Q: The target is a beta-lactamase-inhibitor-like PepSY-like domain-containing protein: MPEISGVITTHLRALGAGTRDRVVFAILTRNPYFIEDLPVTRDDGEVWVDIANIKDGVLLRFRDGELDSVRTSARQEGDYYPYPEPEQLISGLDVSTVTPEDVAAVLGEPSEKQPRDEDGGTHGLRYDVDGGVVTLTFRDDQLTTVTVSRS

The starting design is a 92-residue minibinder: VSGEIPVTLRALDGELEIEVTLNDDNTLDVRVLEASSGSLIATVTVDLDDLEAGPVLLDLNVVDDDDRPFKVMLLVEDDKVTIYAYPVKSSR

Predicted starting complex, target first:
Amino acid sequence: MPEISGVITTHLRALGAGTRDRVVFAILTRNPYFIEDLPVTRDDGEVWVDIANIKDGVLLRFRDGELDSVRTSARQEGDYYPYPEPEQLISGLDVSTVTPEDVAAVLGEPSEKQPRDEDGGTHGLRYDVDGGVVTLTFRDDQLTTVTVSRS
Amino acid sequence: VSGEIPVTLRALDGELEIEVTLNDDNTLDVRVLEASSGSLIATVTVDLDDLEAGPVLLDLNVVDDDDRPFKVMLLVEDDKVTIYAYPVKSSR
Repeated sequence: MPEISGVITTHLRALGAGTRDRVVFAILTRNPYFIEDLPVTRDDGEVWVDIANIKDGVLLRFRDGELDSVRTSARQEGDYYPYPEPEQLISGLDVSTVTPEDVAAVLGEPSEKQPRDEDGGTHGLRYDVDGGVVTLTFRDDQLTTVTVSRS
Repeated sequence: VSGEIPVTLRALDGELEIEVTLNDDNTLDVRVLEASSGSLIATVTVDLDDLEAGPVLLDLNVVDDDDRPFKVMLLVEDDKVTIYAYPVKSSR
């Protein structure tokens, strides 16, 4: 039901694509500081590769050569800097200032609310949308990341 | 960065120079040089007749003379090329 648009639409469209796909190329060229990390083979034999733009807060994660998720940082957390176009990632929201209530006002009821974890400060809103899953993660009611992933 | 073929473009924050030429036999020559030295570190020839009509995306895995790996991606649309290059981490 929720209609979501913005730069995030290019992330959703790219889910499942390989690095040679035009939709992935568009993501990489929009924010041109990506670095590809070493492949990691997990216990189940799946090979994971991260292509990360720390300066602009964007992380692409590929599983066996297919894009599994795109994470965008709304605030500086760890090494990642905040995404430089906070009003363009999700149309109708400013991800640098939005509260959980603001998200609900624009996107409607989430498909799932993830309760605060054991530290009490982190929680999430999950939206099942056309093309994938959008998860907004908050710390102390401040948005920290927006993650687009395969369902 | 983009340009009309034949073109020389800089990529990877000016560290790479990419020369792209379309030959009379409908082949695309791509030469990747280290900008500071002029060293040719990779060359690829692509027969555009063997590819699907419309835009063509190529990617190259390139290793320079210091064994530093990069990926160079080229989107070719008719006589225009768009290039993006990025480093790939190597074993430490």

How does it sit?

A: Its strands cover the target's helical Phe25 and Leu28, ringed by salt bridges to target Arg20, Arg22, Glu36 and Asp37. All structures here, and all gains, losses and ties, are computed rather than measured.

Q: Binder Leu57 touches target Arg20, Asp21 and Phe25, while binder Met73 touches Phe25 and Leu28. How would L57K with M73R change engagement?

A: Predicted engagement weakens. Lys57 forms a salt bridge with target Asp21, and Arg73 with Glu36, but they give up contact with Phe25 and Leu28, respectively. The charges may compensate poorly for lost hydrophobic packing.

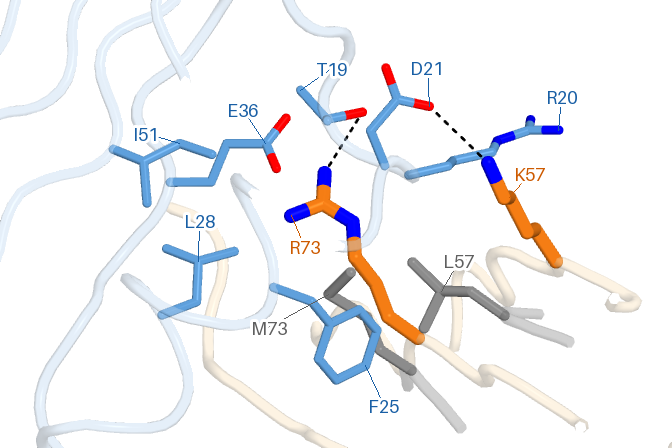
L57K and M73R near target Asp21, Phe25 and Glu36, with old side chains gray, new ones orange and target residues blue. Only one of the repeated predictions is pictured each time, with dashes for its possible hydrogen bonds; only those that persist from model to model count as bonds in the text.

Q: Binder Lys71 pairs with target Glu36. Is K71R expected to enhance or reduce affinity?

A: It is expected to do neither, so the parent stays. Arginine keeps the salt bridge, suggesting that either positive side chain serves here.

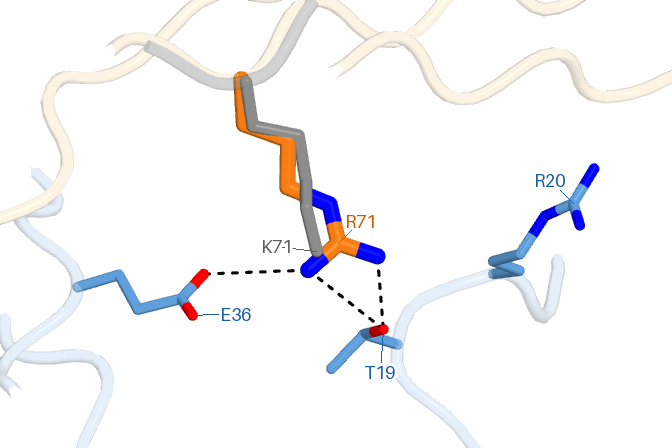
K71R beside target Thr19, Arg20 and Glu36.

Q: Binder Pro87 touches target Ile35 and hydrogen-bonds to Glu36, while binder Arg92 has no lasting contact. Do P87Q and R92T leave binding better or worse than the parent's?

A: Neither; predicted binding is about equal, and the parent stays. Gln87 keeps both contacts and Thr92 makes none. The hydrogen bond joins backbones, which probably explains the tolerance.

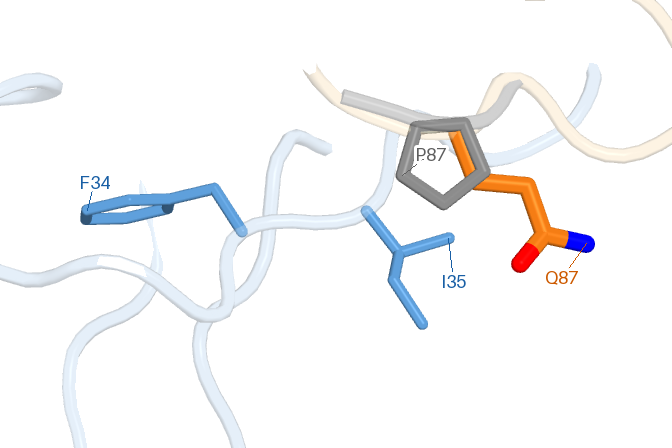
P87Q beside target Phe34 and Ile35.

Q: Binder Leu75 rests against target Arg22 and Phe25. How would L75M change engagement, together with K71Y at the Glu36 salt bridge?

A: Predicted engagement falls sharply, and no reliable bound arrangement emerges. Tyrosine lacks the charge for that bridge, but either mutation could be responsible.

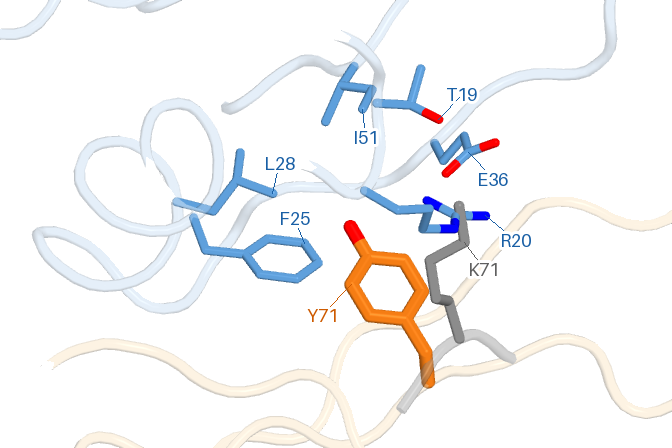
K71Y near target Thr19, Arg20 and Glu36.

Q: Should L57F with R92M raise or lower affinity? They replace the binder's leucine against target Arg20, Asp21 and Phe25, and its free terminal arginine.

A: Affinity is expected to fall. Phe57 retains Arg20 and Phe25 but loses Asp21. Since Met92 stays off the target, the likelier cause is an awkward fit for the bulky ring.

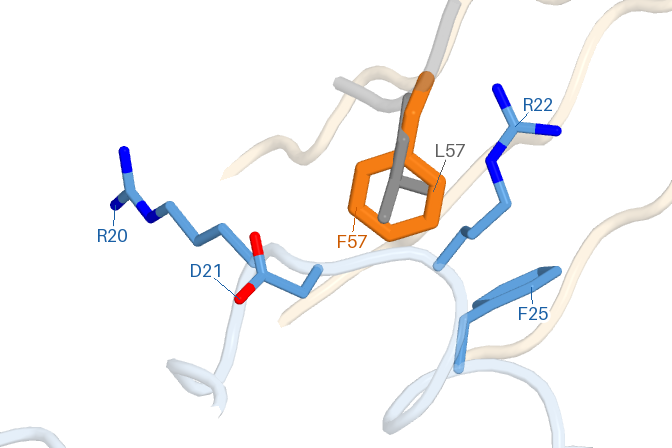
L57F among target Arg20, Asp21, Arg22 and Phe25.

Q: Binder Met73 covers target Phe25 and Leu28, and binder Glu77 pairs with Arg22. Is binding better or worse with M73T and E77Q?

A: It is predicted to be far worse, with no dependable placement on the target. Shortening a hydrophobic side chain and removing a charge could both contribute.

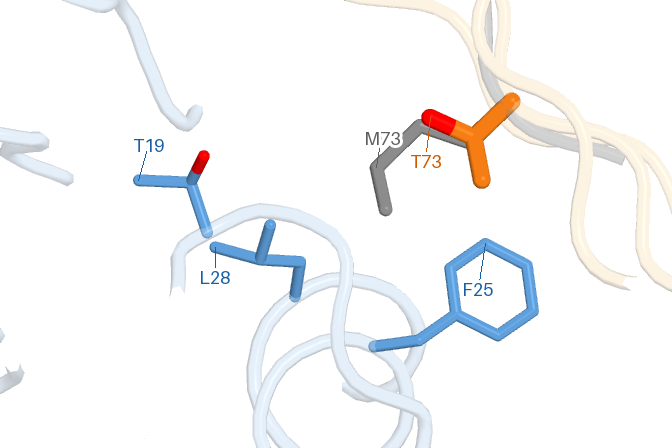
M73T near target Thr19, Phe25 and Leu28.

Q: Binder Lys89 touches target Ile35, bonds to Glu36's backbone and pairs with Asp37. How would K89R affect engagement, alongside L57M at the Arg20, Asp21 and Phe25 patch?

A: Modelled engagement is about unchanged, so neither is kept. Met57 trades target Asp21 for Arg22, while Arg89 loses Ile35 but keeps the backbone bond and salt bridge. Both seem to preserve the chemistry that matters.

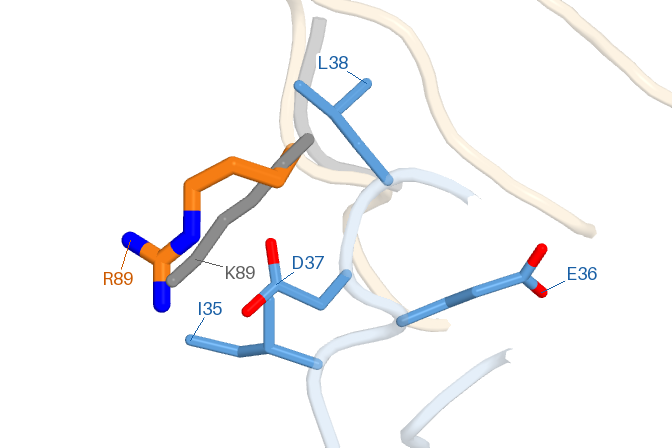
K89R beside target Ile35, Glu36, Asp37 and Leu38.

Q: Is M73V alone, at the binder's contact with target Phe25 and Leu28, expected to enhance or reduce affinity?

A: The prediction is a reduction. Val73 still meets Phe25 but no longer Leu28, suggesting that methionine's reach matters as well as its hydrophobicity.

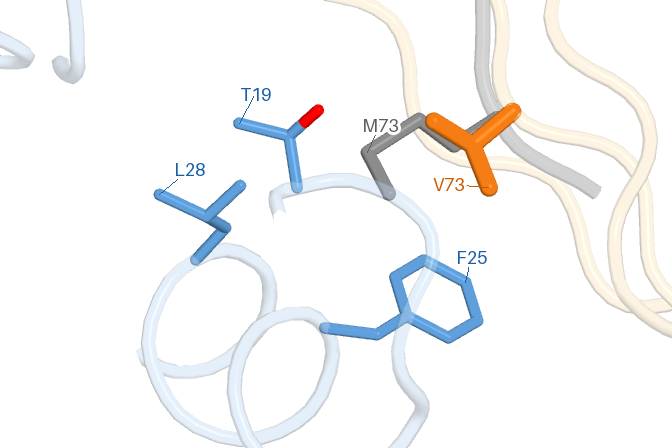
M73V near target Thr19, Phe25 and Leu28.

Q: Binder Asn61 has no lasting contact, whereas Leu57 meets target Arg20, Asp21 and Phe25. Do L57V and N61Y leave binding better or worse?

A: Predicted binding is better, and this becomes the parent. Val57 lies against target Arg20 and Arg22, and binder Asp59 gains a hydrogen bond to Thr19. Compact, branched valine may suit this strand. Tyr61 stays off the target, though this trial cannot exclude an indirect contribution.

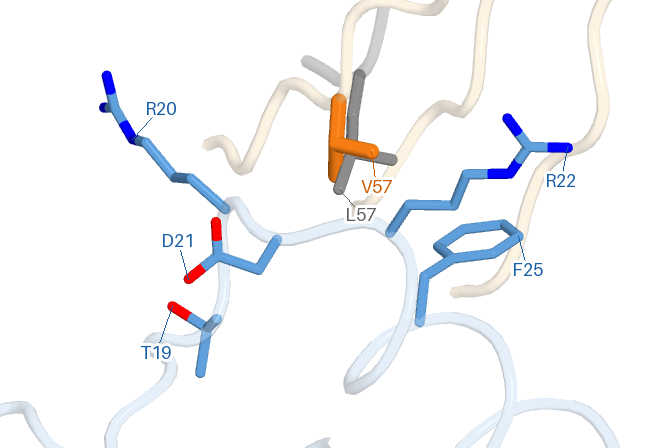
L57V among target Thr19, Arg20, Arg22 and Phe25.

Q: Binder Thr82 touches target Phe25. What would T82D do to engagement?

A: It strengthens predicted engagement and is carried forward. Asp82 touches the same ring and gains no new partner, so the contacts do not explain the improvement.

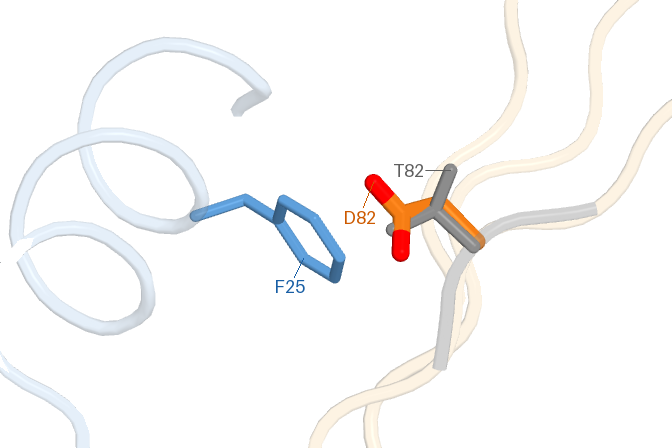
T82D beside target Phe25.

Q: In this parent, binder Leu75 touches target Phe25, and binder Tyr86 touches Glu36. Should L75V with Y86K raise or lower affinity?

A: A large drop is expected, and the binder's placement becomes uncertain. Shortening the leucine and removing the aromatic ring may strip away too much packing, though their effects cannot be separated.

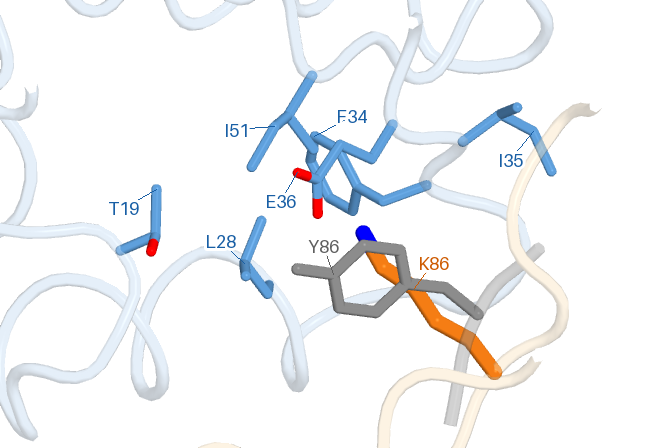
Y86K near target Leu28, Phe34 and Glu36.

Q: Binder Asp59 bonds to target Thr19 and pairs with Arg20. Binder Tyr84 contacts target Phe25, Leu28, Thr29 and Pro32, and hydrogen-bonds to the backbone of Pro32 and Phe34. Is binding better or worse with D59Y and Y84W?

A: Far worse, by prediction. Tyr59 bonds to Thr19's backbone but loses the salt bridge. Trp84 still packs broadly, yet exchanges the bonds to the target's loop for one to Leu28's backbone. Either loss of polar contacts could outweigh the added bulk.

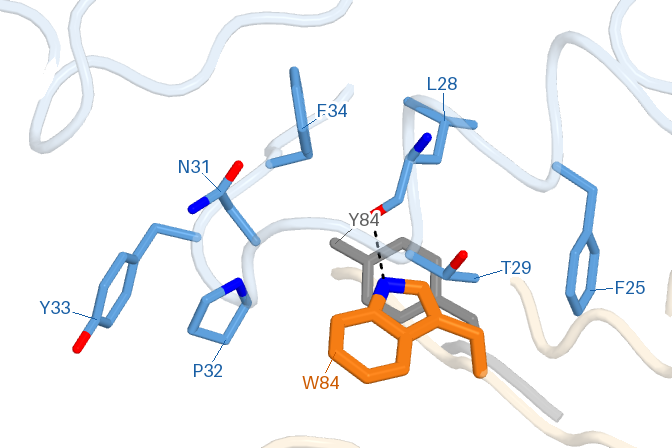
Y84W among target Phe25, Leu28, Pro32 and Phe34.

Q: Binder Glu77 pairs with target Arg22, and binder Tyr86 leans on Glu36. How would E77D with Y86F change engagement?

A: Modelled engagement strengthens, and both join the parent. Asp77 loses the salt bridge, while Phe86 reaches target Leu28 and Phe34 as well as Glu36. Dropping the hydroxyl plausibly lets the ring settle against hydrophobic neighbors, although neither mutation is tested alone.

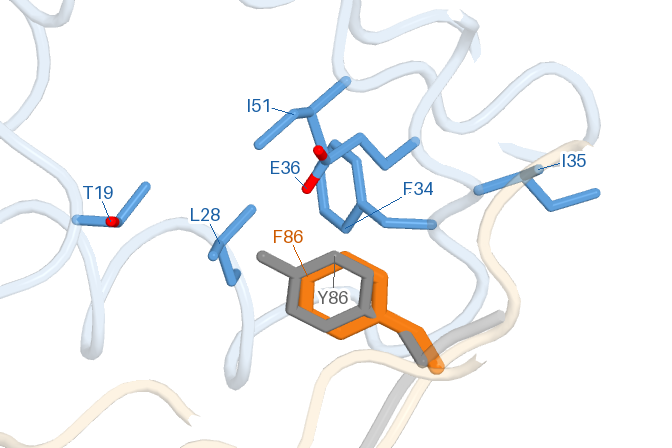
Y86F near target Leu28, Phe34 and Glu36.

Q: Binder Pro55 touches target Arg22, and binder Lys71 still pairs with Glu36. Is P55Q with K71R expected to enhance or reduce affinity?

A: It is expected to reduce it greatly. Arg71 keeps the bridge and adds a hydrogen bond to target Thr19, but binder Gln55 and Val57 both lose contact. Because K71R is neutral in the starting design, losing proline is the likelier cause.

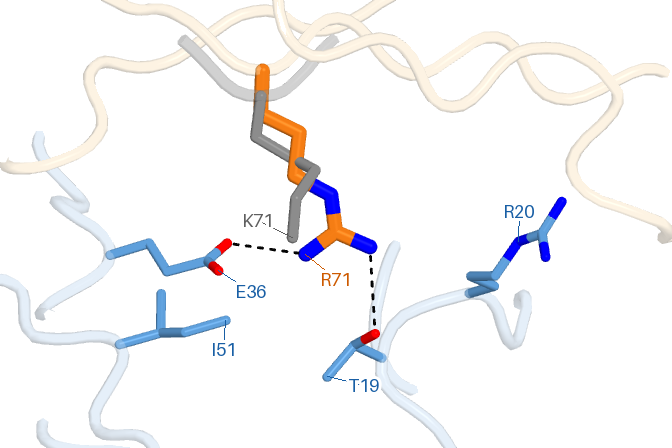
K71R near target Thr19, Arg20, Glu36 and Ile51.

Q: Binder Leu75 meets target Phe25, and binder Val88 meets Glu36. Do L75I and V88W leave binding better or worse?

A: Predicted binding is much worse, with no trustworthy pose from which to read contacts. Altered branching beside Phe25 or tryptophan's bulk might disturb the fit.

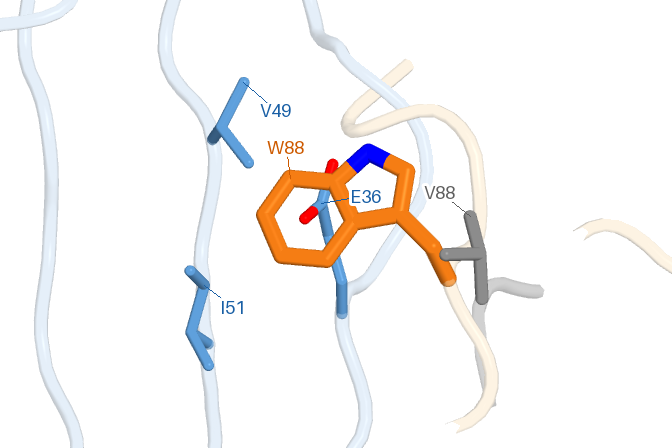
V88W, laid onto the parent's pose, near target Glu36, Val49 and Ile51.

Q: Binder Val57 now touches target Arg20, Arg22 and Phe25. How would V57K change engagement, together with K71I at the Glu36 salt bridge?

A: Computed engagement weakens greatly, and the complex has no clear arrangement. Lysine may be repelled by the target's arginines, and isoleucine cannot supply the salt bridge.

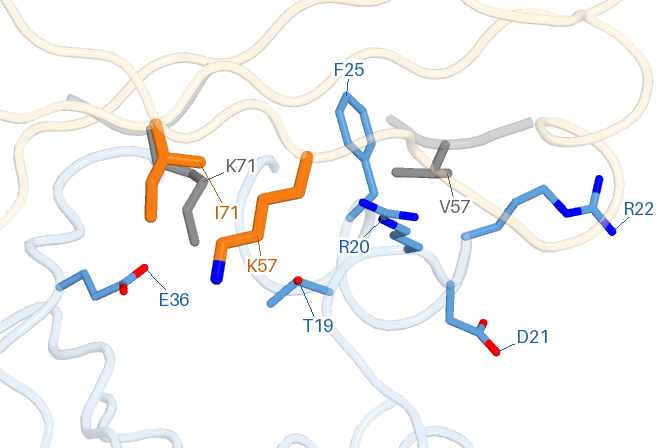
V57K and K71I, laid onto the parent's pose, near target Arg20, Arg22, Phe25 and Glu36.

Q: Which design is best overall?

A: The one carrying L57V, N61Y, E77D, T82D and Y86F. Its predicted binding is far better than the starting design's, and its interface is modelled with confidence. Its sequence is: VSGEIPVTLRALDGELEIEVTLNDDNTLDVRVLEASSGSLIATVTVDLDDLEAGPVVLDLYVVDDDDRPFKVMLLVDDDKVDIYAFPVKSSR

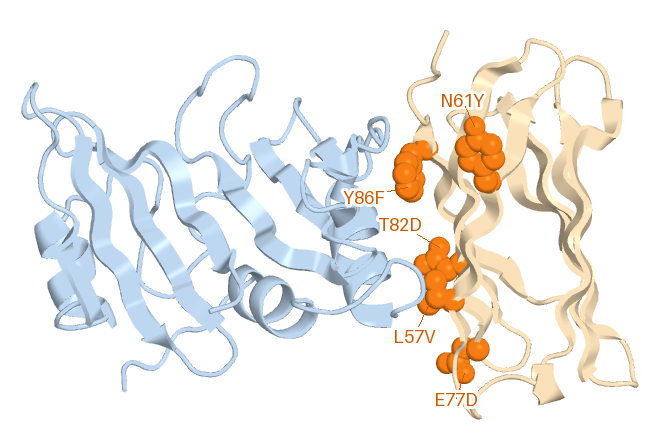
The whole final complex, with the target pale blue, the binder pale orange and side chains that differ from the start as orange spheres.

Q: What does this target want from a binder?

A: The predictions favor a mostly hydrophobic cover over target Phe25 and Leu28. On the binder, that means a long Met73, Leu75, a Phe86 that also reaches target Phe34, and a Tyr84 that both packs and hydrogen-bonds to the target's loop. Binder Asp82 is favored at this patch too, for unclear reasons.

Around that center, they favor binder Pro55 and a compact Val57 against target Arg22, an acidic residue at binder position 59 facing Arg20, and positive residues at binder positions 71 and 89 facing Glu36 and Asp37. Binder positions 87 and 89 hold Glu36 through their backbones and tolerate some side-chain change, while the salt bridge from position 77 appears dispensable.

The predictions argue against shortening binder Met73. With less certainty, because the mutations come in pairs, they also discourage lysine or phenylalanine at binder position 57, an uncharged residue at 71, lysine at 86, tryptophan at 84 or 88, and replacing Pro55, Asp59 or Leu75.